# Side-chain replacements in a minibinder against a bacterial nucleotide hydrolase

An arginine sits just past the end of a strand near the C terminus of the target, a bacterial oxidized purine nucleoside triphosphate hydrolase. It marks one end of a site made of exposed hydrophobic side chains and further arginines, and the starting design, an 84-residue minibinder, lay across it.

Target sequence: MSRAARDTCLCFTLDAAGGRVLLIKKKRGMGAGKWNGPGGKLEPGESAAAAAGRETREETGVTPVAPRYAGLLEFRFAEGSACWDNLCRVYRADAHEGSLGPENDECAPGWVSVAEIPYDAMWEDDRSWLPLLLDGRPFHRVYRFGAGDALLGELIRDPVTHDGLPAAD

Starting binder sequence: MGTQVDPNGRYSLPVTTKVAGLTLIVRAFAKRDPETGEIDRSVELEVFIEKAREPLPPLTPEQAADVLDVIQFAIEEVVDDVER

All structures and binding effects here were computed, and none was measured.

In the starting model, the binder's second strand ran along target residues Leu152 to Leu155, with Thr16 hydrogen bonding backbone to backbone with target Glu154. The binder's first helix lay alongside, facing target Val142, Arg144, Arg76 and Arg157. Each design was made from the best design so far and compared with it. All replacements were in the binder.

## 1. p.Asp69Glu + p.Phe73Val

On the helix, Asp69 formed a salt bridge with target Arg144 and touched Leu152, while Phe73 rested against target Val142 and Arg144. Introducing p.Asp69Glu + p.Phe73Val gave a large decline in predicted binding. No reliable complex emerged. Valine probably could not cover the surface the ring had covered, though the longer acid may also have fitted poorly.

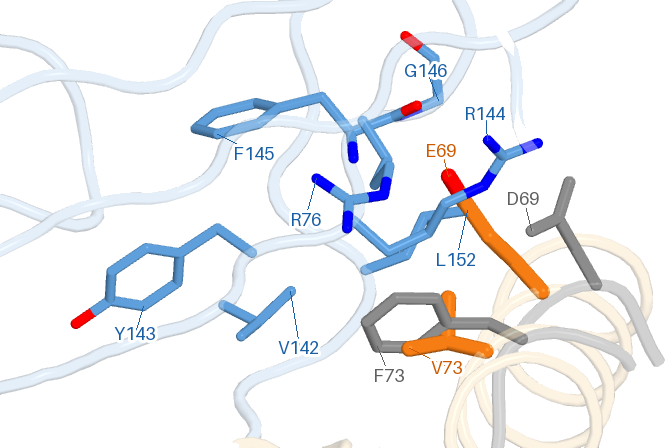
p.Asp69Glu and p.Phe73Val laid onto the earlier pose near target Val142, Arg144 and Leu152, with old side chains gray, new ones orange and target residues blue. Throughout, dashed lines are the polar contacts of just the one model drawn; the description keeps to bonds found in a majority of the models.

## 2. p.Thr17Val + p.Val70Leu

Thr17, on the strand, hydrogen bonded to the backbone of target Leu152, and Val70 met that leucine from the helix. The pair was a heavy loss for predicted binding. The binder could not be placed with confidence. Valine lacks the hydroxyl, and the larger residue at 70 may have crowded Leu152, but the effects could not be separated.

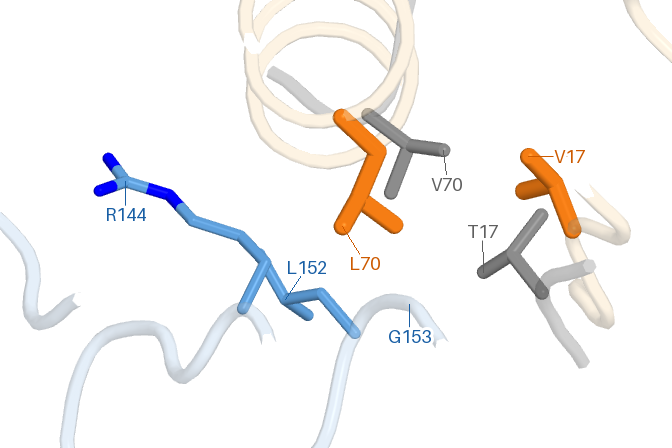
p.Thr17Val and p.Val70Leu superimposed on the earlier pose beside target Leu152 and Gly153.

## 3. p.Leu13Gln + p.Phe73Glu

Leu13, on the strand, lay against target Leu155, and Phe73 covered target Val142 and Arg144. These replacements likely made a much looser binder than the best design so far. The pose was uncertain. Both put polar groups on hydrophobic surface, a cost that an acid near Arg144 apparently could not repay.

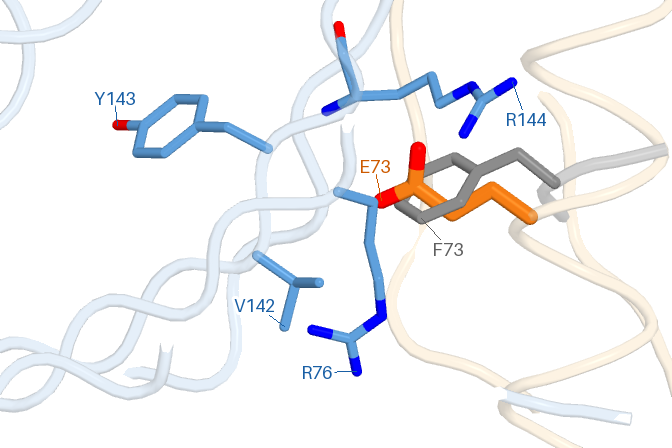
p.Phe73Glu laid onto the earlier pose near target Arg76, Val142 and Arg144.

## 4. p.Thr17Asp + p.Asp69Leu

Thr17 bonded to the backbone of target Leu152, and Asp69 paired with target Arg144. Against the best design so far, this variant lost badly on predicted affinity. Its placement was unreliable. Leucine cannot form the salt bridge, and aspartate is generally a poor strand residue, so either could have been responsible.

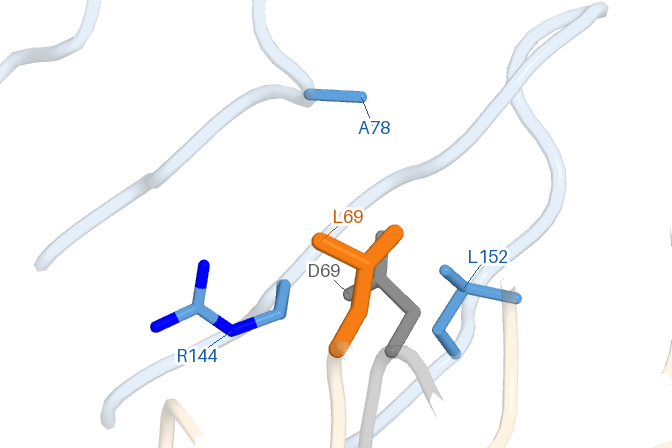
p.Asp69Leu with target Arg144 and Leu152.

## 5. p.Leu13Ile + p.Asp81Gly

Leu13 contacted target Leu155, and Asp81, late in the helix, formed a salt bridge with target Arg157. The combination was predicted to be affinity-reducing. The model did not settle on a dependable arrangement. Glycine removed the charge and may have loosened the helix, while isoleucine kept the hydrophobic character but changed the shape.

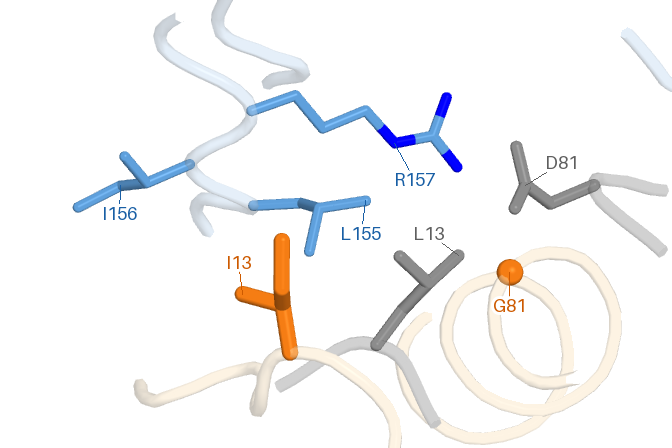
p.Leu13Ile and p.Asp81Gly near target Leu155 and Arg157.

## 6. p.Asp66Asn + p.Asp81Glu

Asp66, on the helix, leaned on target Leu152, and Asp81 paired with target Arg157. Introducing these replacements improved predicted binding, and this became the best design so far.

Asn66 and Glu81 kept the same partners. Binder Phe73 gained contact with target Arg76, and binder Met1 lost its contact with target Asp158. A neutral amide may sit more comfortably against leucine than a carboxylate does, although neither replacement was tested alone.

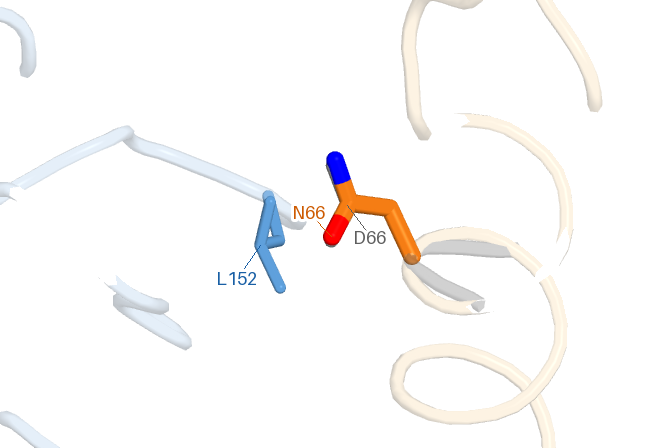
p.Asp66Asn beside target Leu152.

## 7. p.Pro14Ala + p.Thr17Met

Pro14, in the strand, only grazed target Glu154, Leu155 and Ile156, while Thr17 bonded to the backbone of target Leu152. The pair was a gain for predicted binding and was carried forward.

Ala14 remained a marginal contact, Met17 merely brushed target Leu152 and Gly153, and binder Phe73 lost touch with target Arg76. The threonine's hydrogen bond was therefore dispensable here, but the contacts did not explain the gain. Removing proline restores a backbone NH and may have made the strand more regular.

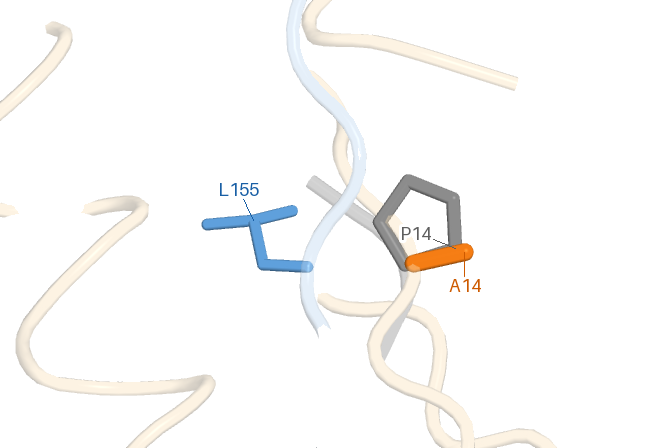
p.Pro14Ala beside target Leu155.

## 8. p.Asn66Ile + p.Glu81Lys

Asn66 sat against target Leu152, and Glu81 bridged to target Arg157. These replacements likely made the binder far looser. No trustworthy pose was found. Lysine would put a positive charge beside the arginine, and the β-branched isoleucine may have fitted the helix poorly despite its hydrophobic neighbour.

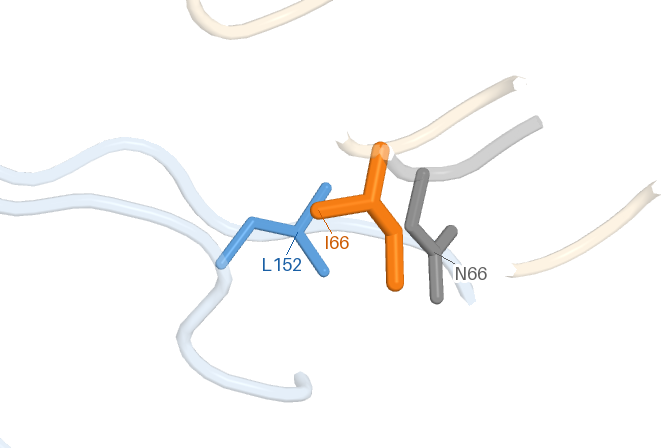
p.Asn66Ile superimposed on the earlier pose beside target Leu152.

## 9. p.Ala14Glu + p.Glu77Asp

Ala14 lay at the margin of the interface. Glu77, on the helix, formed a salt bridge with target Arg76 and lay against Leu155. This variant lost heavily on predicted affinity.

Glu14 made only glancing contact. Asp77 paired with target Arg157 instead, giving up both Arg76 and Leu155, although binder Phe73 regained Arg76. Charge alone seemed insufficient at 77, where glutamate's extra methylene probably supplied reach and packing. The new acid on the strand may also have contributed.

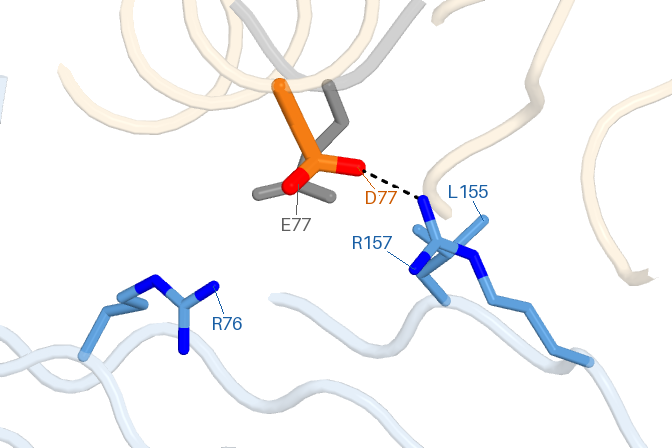
p.Glu77Asp among target Arg76, Leu155 and Arg157.

## 10. p.Thr3Asp + p.Leu13Glu

Thr3, in the N-terminal loop, lightly touched target Ile156 to Asp158, and Leu13 packed against target Leu155. The combination was predicted to be strongly affinity-reducing.

Asp3 kept no consistent contact. Glu13 still met target Leu155 and added a salt bridge with Arg157. That ion pair apparently did not compensate, perhaps because a carboxylate now lay where two leucines had met.

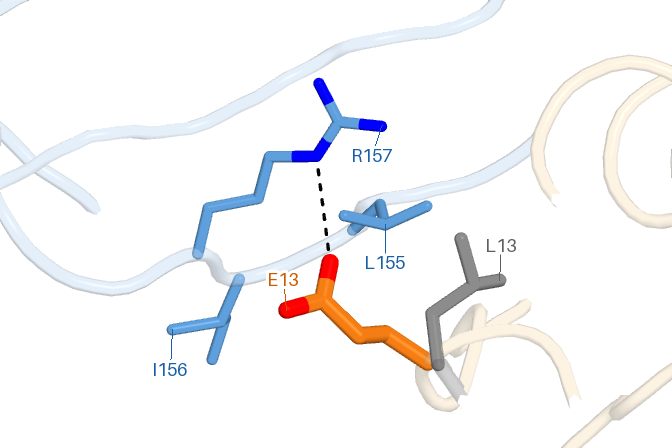
p.Leu13Glu near target Leu155 and Arg157.

## 11. p.Glu77Lys + p.Glu81Lys

Glu77 and Glu81 paired with target Arg76 and Arg157, respectively. Reversing both charges brought a decline in predicted binding.

Lys77 kept the contact with target Leu155 and found a salt bridge with target Glu74, while binder Phe73 touched target Arg76. Each lysine, however, now sat close to the arginine its predecessor had paired with, and repulsion probably outweighed the new contacts.

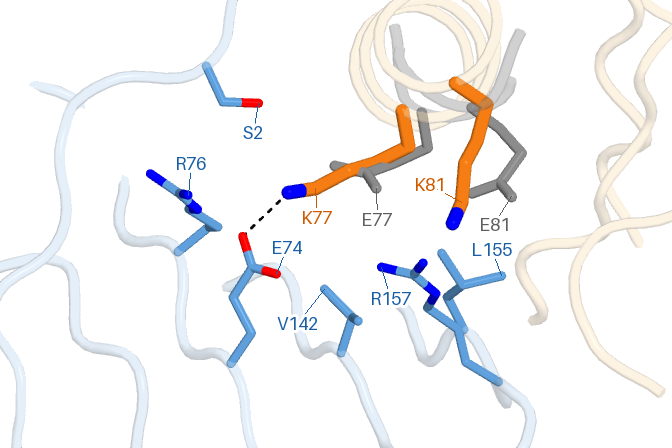
p.Glu77Lys and p.Glu81Lys near target Glu74, Arg76, Leu155 and Arg157.

## 12. p.Glu77Pro + p.Glu81Tyr

The same glutamates, partners of target Arg76 and Arg157, were replaced with uncharged residues. This was a severe loss for predicted binding. The complex could not be modelled confidently. Besides the loss of both acids, a proline within the helix probably distorted the backbone.

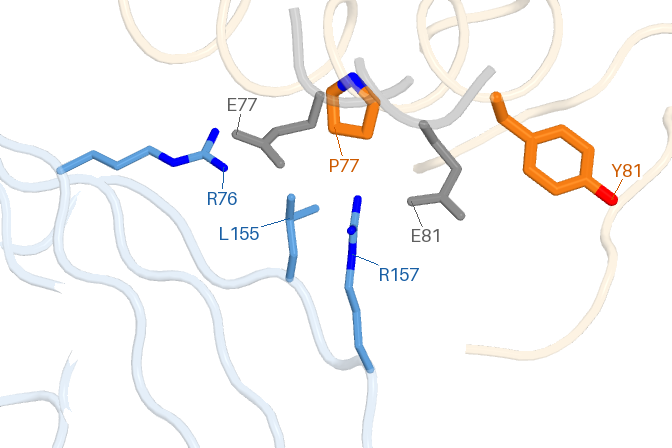
p.Glu77Pro and p.Glu81Tyr with target Arg76, Leu155 and Arg157.

## 13. p.Asn66Gly + p.Asp69Ser

Asn66 and Asp69 both touched target Leu152, and Asp69 also bridged to target Arg144. The two replacements likely made a much looser binder.

Gly66 hardly reached Leu152. Ser69 lost that contact and kept only a hydrogen bond to Arg144. The smaller residues seem to have uncovered the leucine while trading an ion pair for a weaker interaction.

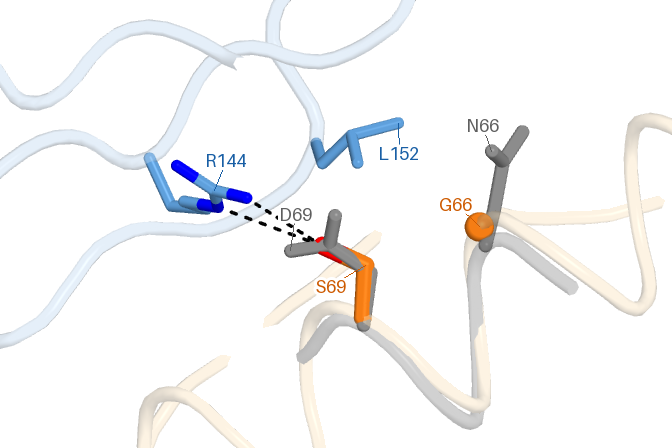
p.Asn66Gly and p.Asp69Ser near target Arg144 and Leu152.

## 14. p.Leu22Gly + p.Glu81Asp

Leu22, on the third strand, had no persistent target contact, and Glu81 paired with target Arg157. This variant won on predicted affinity and became the best design so far.

Gly22 also stayed clear of the target. Asp81, the original residue, kept the salt bridge, and binder Thr3 gained a hydrogen bond to the same arginine. These contacts explained the gain only in part. Each acid at 81 had now appeared in an improved design, so neither could be called superior, and Gly22 may have acted indirectly through the fold.

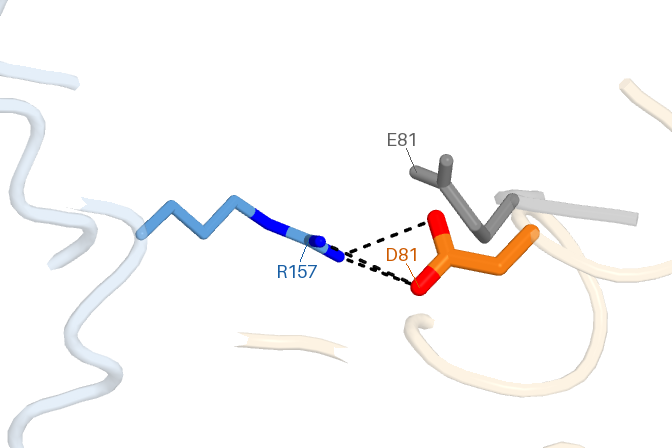
p.Glu81Asp beside target Arg157.

## 15. p.Leu13Gly + p.Met17Lys

Leu13 rested on target Leu155, and Met17 skimmed target Leu152 and Gly153. The combination was predicted to be sharply affinity-reducing. The binder's position became uncertain. Glycine removed the hydrophobic contact and probably weakened the strand, while lysine may have brought unwelcome charge toward Leu152.

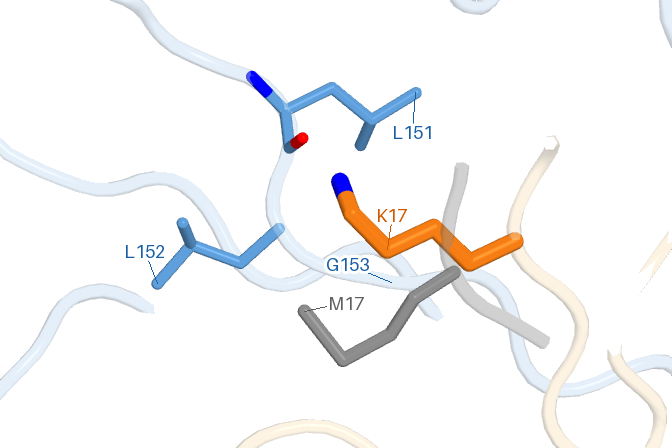
p.Met17Lys laid out beside target Leu151, Leu152 and Gly153.

## 16. p.Gly2Leu + p.Phe73Met

Gly2, in the N-terminal loop, barely met target Ile156 and Arg157, and Phe73 covered target Val142 and Arg144. Introducing these replacements gave a steep decline in predicted binding.

Leu2 packed against target Arg157, Asp158 and Pro159, Met73 kept the ring's partners, and binder Met17 settled against target Leu152. The contacts did not account for the loss. A flexible methionine may be a poor substitute for a flat ring, or the loop may have needed glycine's freedom.

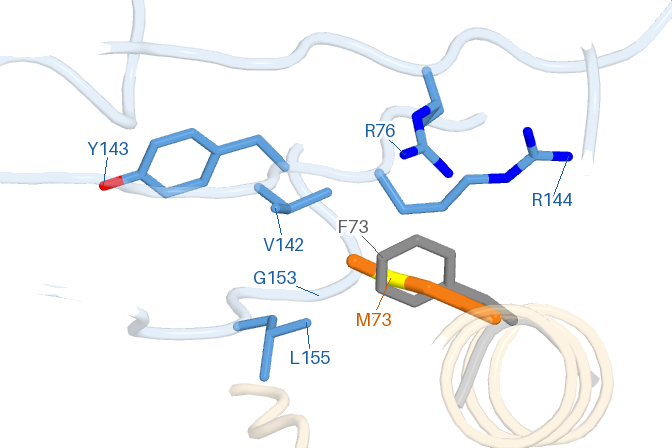
p.Phe73Met near target Val142 and Arg144.

## 17. p.Glu77Gln + p.Asp81Ile

By this stage Glu77 bridged to both target Arg76 and Arg157 while touching Leu155, and Asp81 also paired with Arg157. The replacements were a loss for predicted binding.

Gln77 kept the Leu155 contact and Ile81 lay against Arg157, but the salt bridges at both positions were gone. Since packing survived, the missing charges were the likeliest cause.

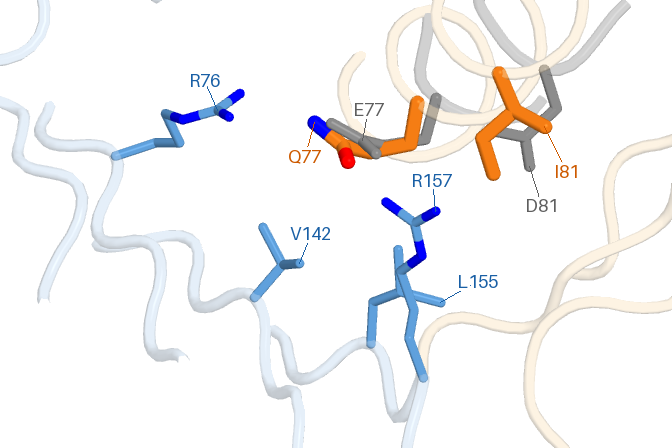
p.Glu77Gln and p.Asp81Ile among target Arg76, Leu155 and Arg157.

## 18. p.Val70Trp + p.Glu76Trp

Val70 contacted target Leu152, and binder Glu76, also on the helix, just brushed target Met1. The two tryptophans likely made the binder far looser. No convincing pose resulted. An indole at 70 probably overfilled the space beside Leu152, consistent with the earlier leucine variant, though the second tryptophan may share the blame.

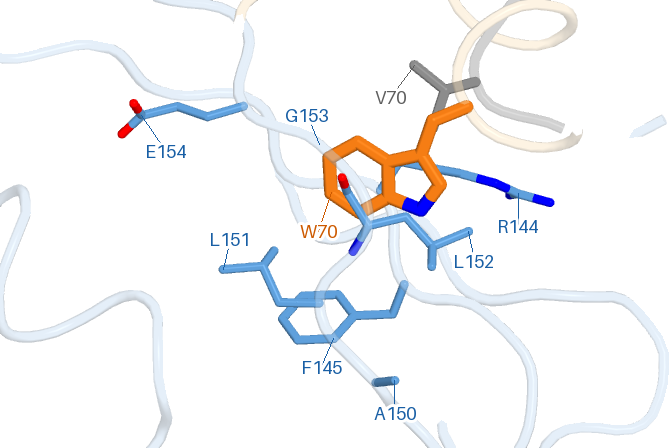
p.Val70Trp laid onto the earlier pose near target Arg144, Leu152 and Gly153.

## The best design and what the target wants

Design 14 was the best overall, with a confidently modelled interface and far better predicted binding than the start. It carried p.Pro14Ala + p.Thr17Met + p.Leu22Gly + p.Asp66Asn, with position 81 back at aspartate.

Final binder sequence: MGTQVDPNGRYSLAVTMKVAGGTLIVRAFAKRDPETGEIDRSVELEVFIEKAREPLPPLTPEQAANVLDVIQFAIEEVVDDVER

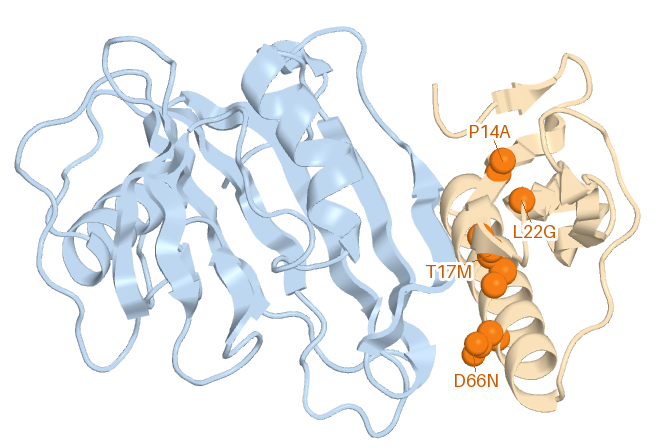
The final complex, with the target pale blue, the binder pale orange and side chains that differ from the start as orange spheres.

Replacements always came in pairs, so preferences at single positions remain inferences. On the binder's strand, the predictions favor keeping the backbone pairing of Thr16 with target Glu154, with hydrophobic Leu13 and Val15 against target Leu155. Alanine at 14 and methionine at 17 were favored together. The final model also showed binder Lys18 paired with target Glu124 and binder Thr3 bonded to target Arg157.

On the helix, they favor neutral Asn66 and compact Val70 against target Leu152, and aromatic Phe73 over target Val142 and Arg144. The target's arginines call for acids: aspartate at 69 for Arg144, glutamate at 77 to reach Arg76 and Arg157 while touching Leu155, and either acid at 81 for Arg157. Binder Arg84 remained close to target Arg157, a possible repulsion that was never tested.

The predictions argue against positive or neutral residues at 77 and 81, polar residues or glycine at 13, added bulk at 70, loss of the ring at 73, shrinking 66 and 69, and proline within the helix. New salt bridges did not rescue predicted binding in designs that gave up the existing packing or charge pairing.